User: The target is a TIGR02450 family Trp-rich protein.

Target sequence: MNRLNPRKLLLSKWTAAHPQRREKHFLVTELFCDEEGTVLDIELQAVLTRRCQRLSWQTLQNDSEWRMGWR

Starting antibody Fv: VH: QVQLVQSGGGLVQPGGSLRVSCAASGFPFRIFVMDWVRQAPGKGFEWVGRSYLLRGRDTTEYAASVRGRFTISRHTSEDLLYLELNTVKTEDTAVYFCARGIGFDEFEPDRGVLFDIWGQGTMVTVSS VL: DIQMTQSPSSVSASVGDRVIITCRASQGISDELAWYQQKPGRAPRLLIYDASDLLSGVPSRFSGRGSGTEFTLTINSLQPEDFATYYCQQSDSFPATFGGGTKVEIK

Computed backbone of the complex, before any changes:
């Protein structure tokens, strides 16, 4: 499990361990918070396709699917 | 719109100096490695050098053919990348491209990158 | 530095032809190879990365294959807009190194 501080995820670089749609390298481009300032979701952009998806920030904790950095 | 727009260039005498600029827009410039790559007339590409931030500080690397003569720098708050060519030689005549590198890990800088966004190129001619 | 050798240096072809371009690396680079298209007076355009993965917006008539030291770019049913020079580039190790290019021109 990746140990993450969700407040520090903005502009972090990620690599899919099992690329789908030929998308390997990703960037966190936005954080989505509740009214209390708690981070709930992120916007994750596939850098080469520019496709964005909105995910729970905890999705990146799964180290079998997500590696920190562009590897 | 993600783009790199270049400016500068032109004619310079051997031993002279020249600056080429590259303006980034549409992406978070400070977190991307940026390379300079040149193409001599009728020839292929030669990597020239790179700039990236490591812990907030500019780190640069240069090809042996230009080390000591060329300087790469950033004006990070304005999303500008510079290449300063000094003590130029006729073999420096080329179109100079700035390019955004993908797949770079600043903690493993010996790994390679691919270039998804290129500037339009800037011609530098070194002639007496 | 990893040297990249590209062949042929040029090919004359007609619209509709199948064109195959070969790239060889001086050492193993797994699948870490990119292909670029360049038209005269323009910047290169990334077509393929990791040997076989097409960028979004690249026509499906382009395909890439290979791993290790031997790689090919194939253009099936050449179109008028495909007349250009093609370059391979290894993305395995710093510094970036490029093949010498293959010019695809009208027969």
């Amino acid at each position: 499990m990746n140990r993450l501080n969700p407040r520090k995820l903005l502009l972090s670089k990620w690599t899919a361990a099992h690329p789908q749609r030929r998308e390997k390298h990703f960037l966190v481009t936005e954080l989505f918070c509740d009214e209390e300032g708690t981070v709930l979701d992120i916007e994750l952009q596939a850098v080469l396709t520019r496709r964005c998806q909105r995910l729970s920030w905890q999705t990146l904790q799964n180290d079998s699917e997500w590696r920190m950095g562009w590897r | 719109q993600v783009q790199l727009v270049q400016s500068g260039g032109g004619l310079v005498q051997p031993g002279g100096s020249l600056r080429v600029s590259c303006a980034a827009s549409g992406f978070p410039f400070r977190i991307f490695v940026m390379d300079w790559v040149r193409q001599a007339p009728g020839k292929g590409f030669e990597w020239v050098g790179r700039s990236y931030l490591l812990r907030g500080r500019d780190t640069t690397e240069y090809a042996a053919s230009v080390r000591g003569r060329f300087t790469i720098s950033r004006h990070t708050s304005e999303d500008l990348l510079y290449l300063e060519l000094n003590t130029v030689k006729t073999e420096d005549t080329a179109v100079y491209f700035c390019a955004r590198g993908i797949g770079f890990d600043e903690f493993e800088p010996d790994r390679g990158v691919l270039f998804d966004i290129w500037g339009q190129g800037t011609m530098v001619t070194v002639s007496s | 530095d990893i040297q990249m050798t590209q062949s042929p240096s040029s090919v004359s072809a007609s619209v509709g032809d199948r064109v195959i371009i070969t790239c060889r690396a001086s050492q193993g680079i797994s699948d870490e190879l990119a292909w670029y298209q360049q038209k005269p007076g323009r910047a290169p355009r990334l077509l393929i990365y990791d040997a076989s993965d097409l960028l979004s917006g690249v026509p499906s008539r382009f395909s890439g294959r290979g791993s290790g030291t031997e790689f090919t770019l194939t253009i099936n049913s050449l179109q008028p807009e495909d007349f250009a020079t093609y370059y391979c580039q290894q993305s395995d190790s710093f510094p970036a190194t490029f093949g010498g290019g293959t010019k695809v021109e009208i027969k």

Reply: All structures and binding effects here are predicted, not measured, and may be mistaken.

User: Numbering each chain sequentially, true or false: heavy-chain (HC) D116→E with light-chain (LC) Y49→R and S52→Y would boost affinity.

Reply: False; predicted affinity falls sharply. Beforehand, HC D116 and LC Y49 rest against target L48, while LC Y49 and S52 hydrogen-bond with target R22. The variant cannot be placed reliably, though an arginine near target R22 may be repelled.

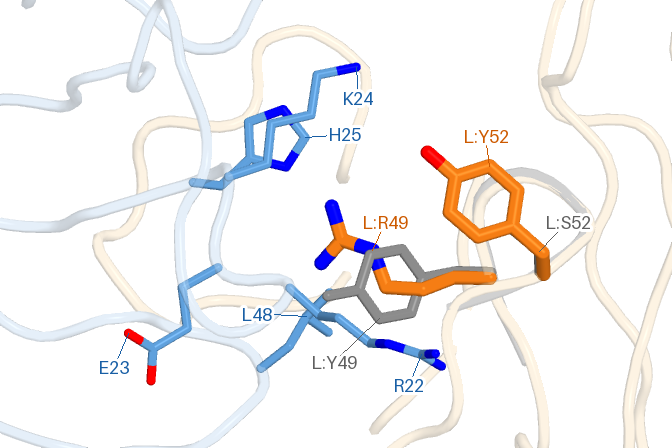
LC Y49→R and S52→Y are overlaid on the earlier pose near target R22 and L48, with old side chains gray, new ones orange and target residues blue. These views use one predicted model apiece and draw its polar contacts as dashes; only those that persist from model to model count as bonds in the text.

User: Identify the impact of HC I31→F, R100→K and L114→K.

Reply: Predicted binding strength drops steeply, with no dependable pose. HC I31 originally nestles against target L11, K13 and L27, and HC L114 against target L48. A bulky ring and a charge may suit these largely hydrophobic spots poorly.

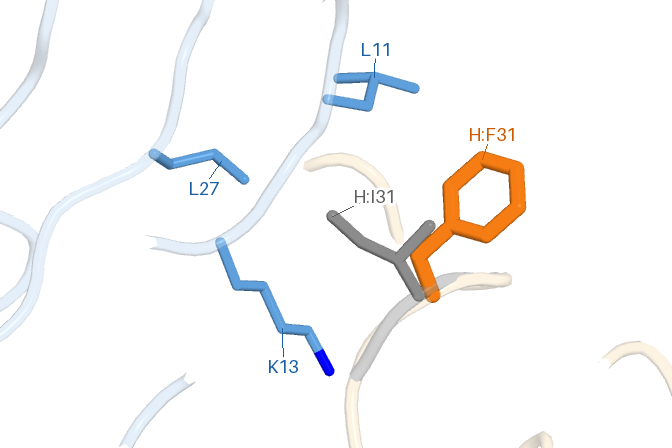
HC I31→F is overlaid on the earlier pose beside target L11, K13 and L27.

User: Would HC I31→V, I102→V and E108→D with LC S30→D disrupt binding?

Reply: No, they enhance predicted binding, and this becomes the working design. HC V31 keeps isoleucine's contacts, including a backbone hydrogen bond to target K13, while HC V102 reaches target V47 as well as L48. HC D105 replaces HC R111 against target R71, and neither new aspartate makes lasting contact. Compact valines may fit better, but no change is isolated.

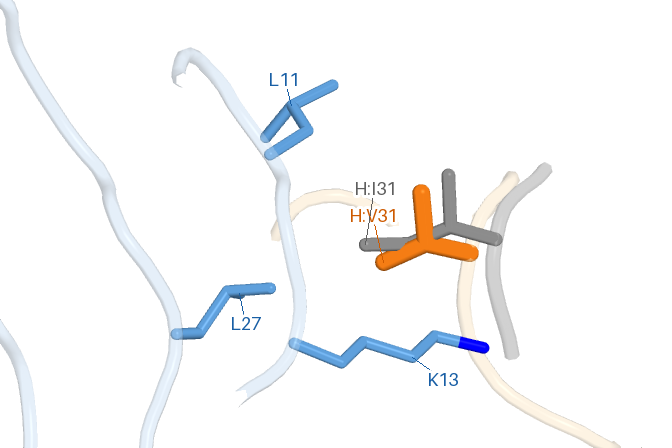
HC I31→V is shown beside target L11, K13 and L27.

User: Do HC R30→N, R100→Q and D105→N improve binding, or are they a liability?

Reply: They're a predicted liability. HC N105 still meets target R71, HC Q100 removes a positive charge near target R50, and salt bridges form to target K13 and R50. HC V2 loses target R50, but these mostly favorable contacts don't explain the decline.

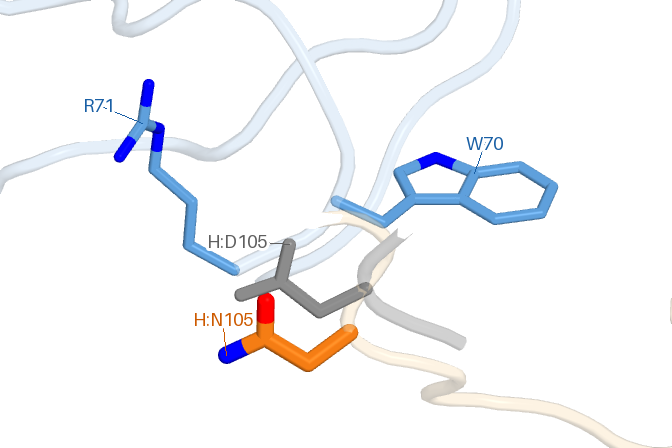
HC D105→N appears with target W70 and R71.

User: Could HC R100→K, V102→L, F104→D and D105→K boost binding?

Reply: No, binding is expected to weaken greatly, and no convincing complex emerges. Leucine may crowd target V47 and L48, where HC V102 sits, and HC K105 may repel target R71.

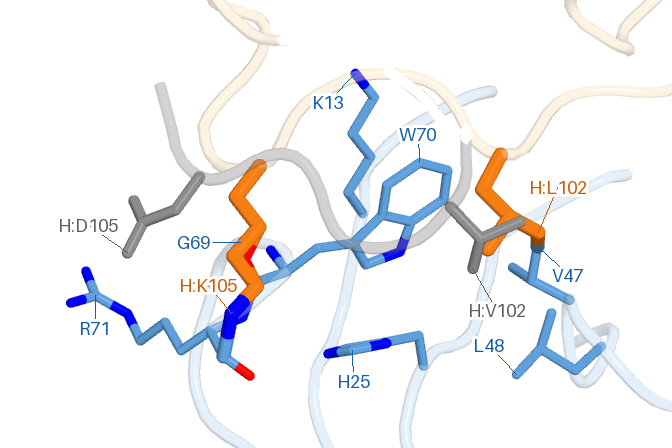
HC D105→K and V102→L are shown with target V47, L48, W70 and R71.

User: Is HC F32→Y and D105→G with LC L54→F a gain-of-affinity combination?

Reply: No, computed affinity is much lower, and the pose is uncertain. HC F32 normally lies against target L27, V47 and W70, where a hydroxyl could be costly to bury. HC G105 also lacks a side chain to meet target R71.

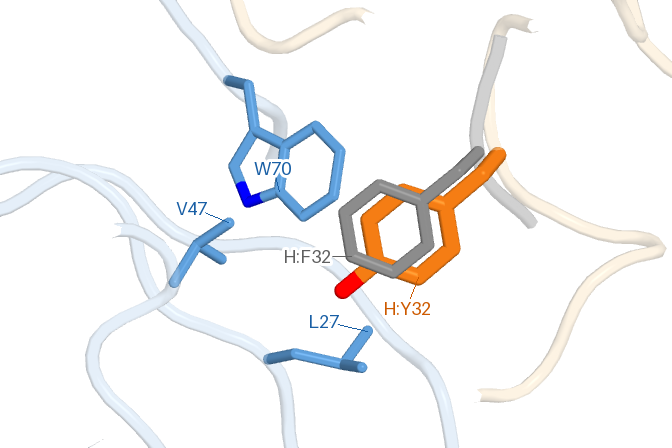
HC F32→Y appears with target L27, V47 and W70.

User: True or false: HC L114→I with LC E32→K would raise affinity.

Reply: True, predicted affinity rises, and both join the working design. HC I114 settles against target L48, which leucine only grazes, and HC E106 gains a salt bridge to target K13. These gains may outweigh placing LC K32 near the similarly charged target K24 and losing LC Y49's packing against target R22.

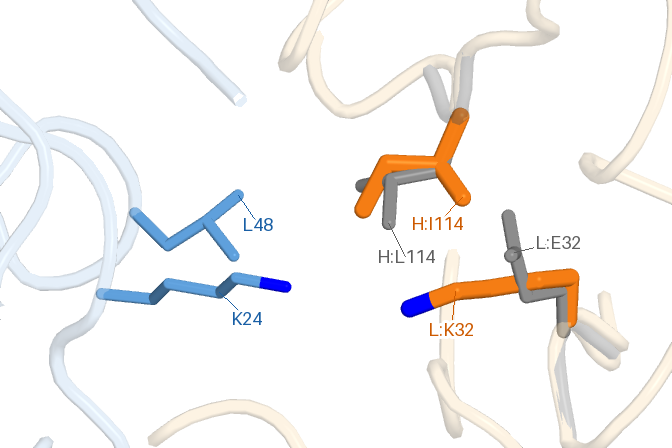
HC L114→I and LC E32→K are shown with target K24 and L48.

User: What impact do HC R30→Y and I114→V have?

Reply: Modelled binding strength decreases sharply. HC Y30 loses a faint contact with target L11, and HC V114, one carbon shorter, no longer holds target L48. A new salt bridge from HC D116 to target R50 apparently cannot compensate.

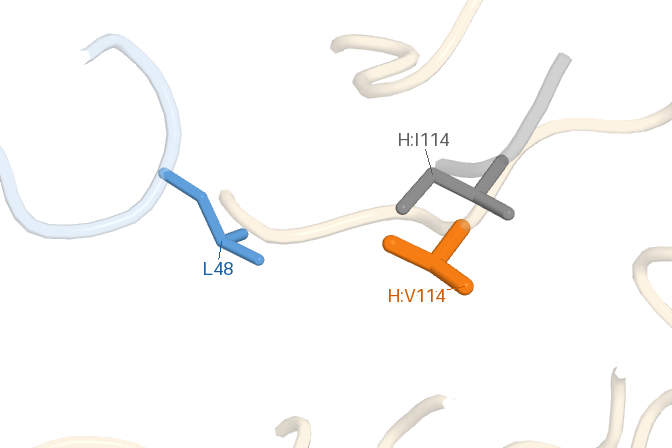
HC I114→V appears with target L48.

User: Would HC G103→S and D105→A with LC D53→F and L54→Y disrupt binding?

Reply: Yes, predicted binding is badly disrupted. HC S103 meets target H25 and both new rings lean on target R22, but LC D53's salt bridge to that arginine disappears. Extra packing may be a poor substitute for charge pairing here.

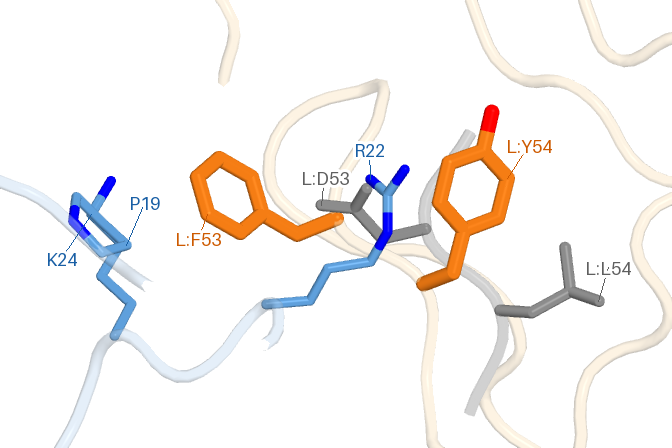
LC D53→F and L54→Y are shown with target P19, R22 and K24.

User: Do HC F107→D and F115→Y with LC F94→A help, or are they a liability?

Reply: They're a liability for computed binding. None holds the target before or after, suggesting an indirect effect. HC E106 loses its salt bridge to target K13, although LC D50 gains one to target K24 and HC V102 reaches target W70.

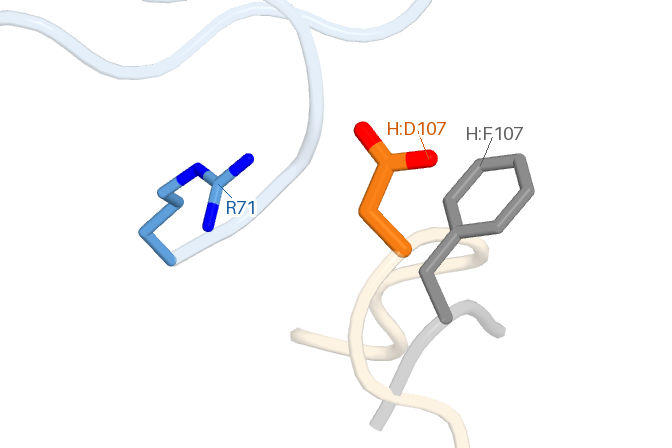
HC F107→D appears with target R71.

User: Could HC F107→D boost binding when paired with HC R57→I?

Reply: No, predicted binding falls. Neither position makes stable contact, yet HC E106 again loses target K13. Both variants with HC D107 share that loss, so the added charge may unsettle this part of CDR-H3.

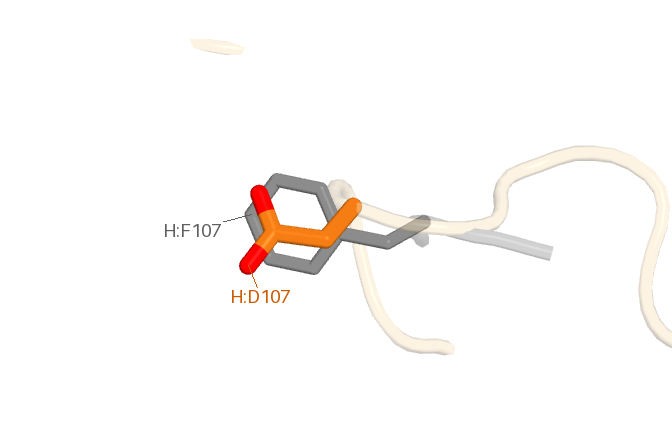
HC F107→D is shown with no target residue near enough to draw.

User: Is HC V31→L with LC S52→P an affinity gain?

Reply: No, modelled affinity declines. HC L31 loses target L27 and the backbone hydrogen bond to target K13, and HC F32 also leaves target L27, though HC E106 gains hydrogen bonds to target W70. LC P52, like serine, only brushes target R22. Leucine's shape may displace CDR-H1.

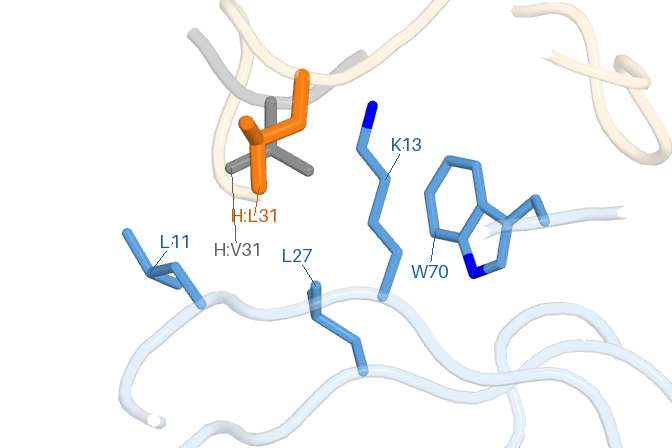
HC V31→L appears with target L11, K13, L27 and W70.

User: True or false: HC F32→L and V102→F with LC K32→L and D53→E would increase affinity.

Reply: False; predicted affinity plunges, leaving no trustworthy pose. HC F32 and V102 ordinarily cover target L27, V47, L48 and W70 between them. Shrinking one and enlarging the other may spoil that fit, even though both stay hydrophobic.

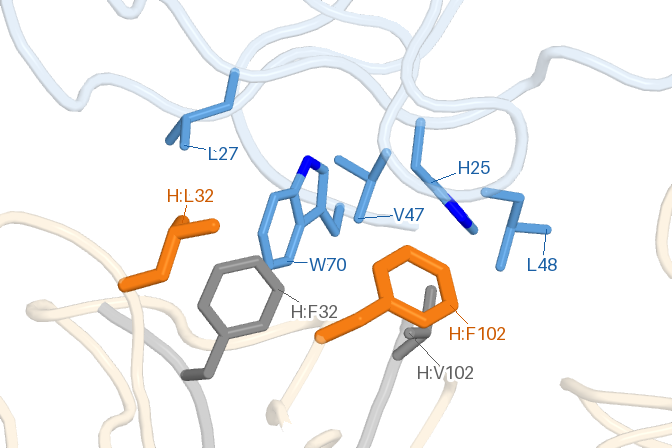
HC V102→F and F32→L are shown with target L27, V47, L48 and W70.

User: Identify the effect of HC I114→L with LC D30→S and S52→D.

Reply: Expected binding strength decreases. The LC contacts stay faint or absent, while HC L114 returns to skimming target L48. That supports a preference for isoleucine's shape without isolating it.

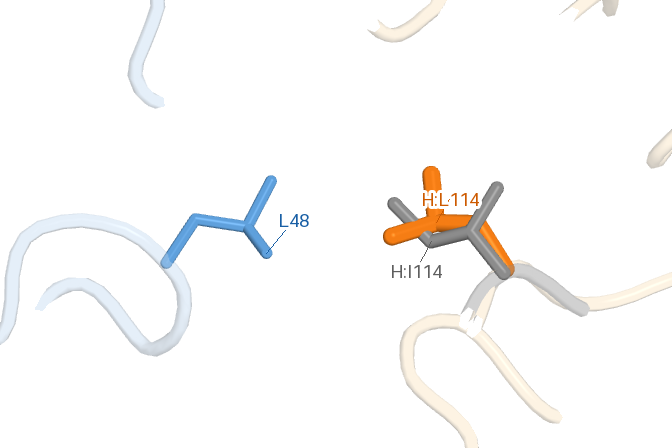
HC I114→L appears with target L48.

User: Would HC V102→D, G103→S and D116→M with LC S52→Q disturb binding?

Reply: Yes, computed binding suffers greatly. HC M116 keeps target L48, but HC D102 loses target V47, HC V31 loses target L11 and HC F32 loses target L27. A carboxylate on this hydrophobic patch plausibly loosens the surrounding interface.

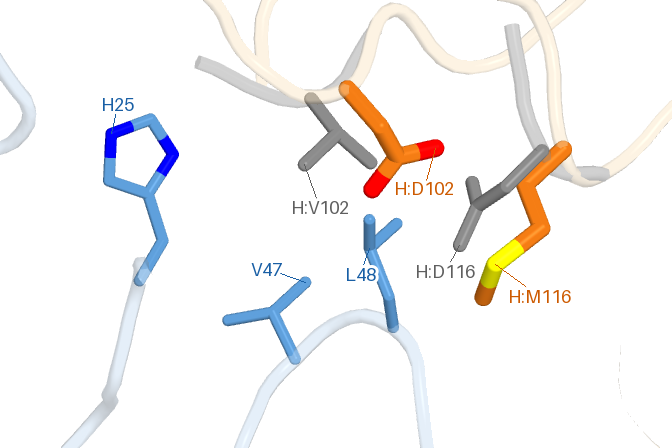
HC V102→D and D116→M are shown with target H25, V47 and L48.

User: Does HC I117→L with LC Y49→F, D53→S and L54→P improve binding or harm it?

Reply: It's a major predicted liability. LC F49 keeps target L48 but lacks the hydroxyl to bond with target R22's backbone, and LC S53 cannot form the salt bridge to that arginine. The binder shifts and HC E106 loses target K13, perhaps because those polar links help orient it.

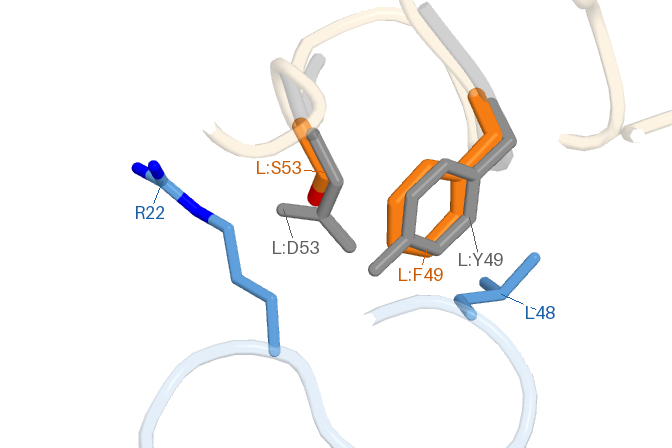
LC Y49→F and D53→S appear with target R22 and L48.

User: Could HC Y52→A and L53→K with LC S93→R boost binding?

Reply: Yes, predicted binding improves, and the working design takes all three. None engages the target consistently before or after, so the contacts don't explain the gain.

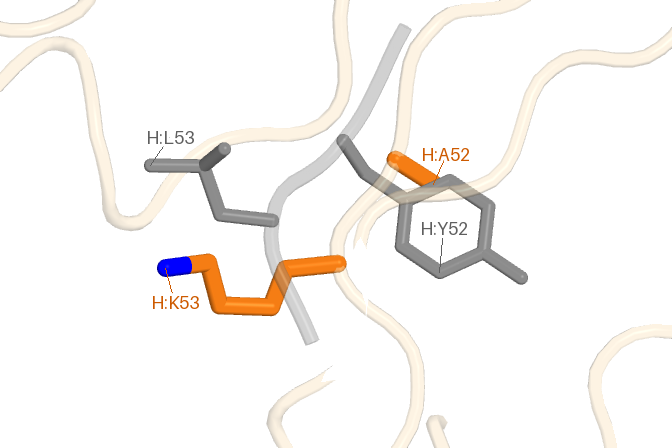
HC Y52→A and L53→K are shown with no target residue near enough to draw.

User: Which design comes out best overall?

Reply: The current working design, which is predicted to bind far better than the start. It carries HC I31→V, Y52→A, L53→K, I102→V, E108→D and L114→I, plus LC S30→D, E32→K and S93→R.

Final sequence: VH: QVQLVQSGGGLVQPGGSLRVSCAASGFPFRVFVMDWVRQAPGKGFEWVGRSAKLRGRDTTEYAASVRGRFTISRHTSEDLLYLELNTVKTEDTAVYFCARGVGFDEFDPDRGVIFDIWGQGTMVTVSS VL: DIQMTQSPSSVSASVGDRVIITCRASQGIDDKLAWYQQKPGRAPRLLIYDASDLLSGVPSRFSGRGSGTEFTLTINSLQPEDFATYYCQQSDRFPATFGGGTKVEIK

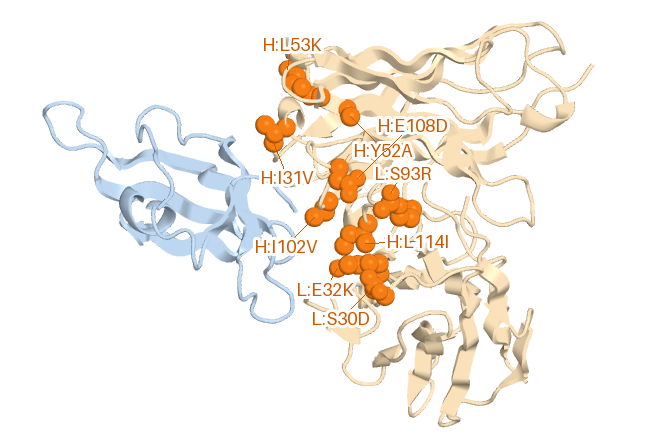
The whole final complex shows the target in pale blue, the binder in pale orange and side chains that differ from the start as orange spheres.

User: What does this target want from a binder?

Reply: Every step combines changes, so individual preferences are inferred. The predictions favor closely fitted hydrophobic side chains: HC P28 and V31 against target L11 and L27, aromatic HC F32 against target L27, V47 and W70, compact HC V102 against target V47 and L48, and HC I114 against target L48.

Around that patch, they favor keeping HC V31's backbone hydrogen bond to target K13, LC Y49's hydroxyl for target R22's backbone, HC D105 beside target R71 and HC D116 beside target L48. HC F107, which ends up against target R71, also seems worth retaining. So does LC D53, although its salt bridge, like HC E106's, is not among the final contacts.

They disfavor combinations that put a charge at HC 102 or 114, enlarge HC V31 or V102, replace HC F32, shorten HC I114, or remove the polar partners of target R22.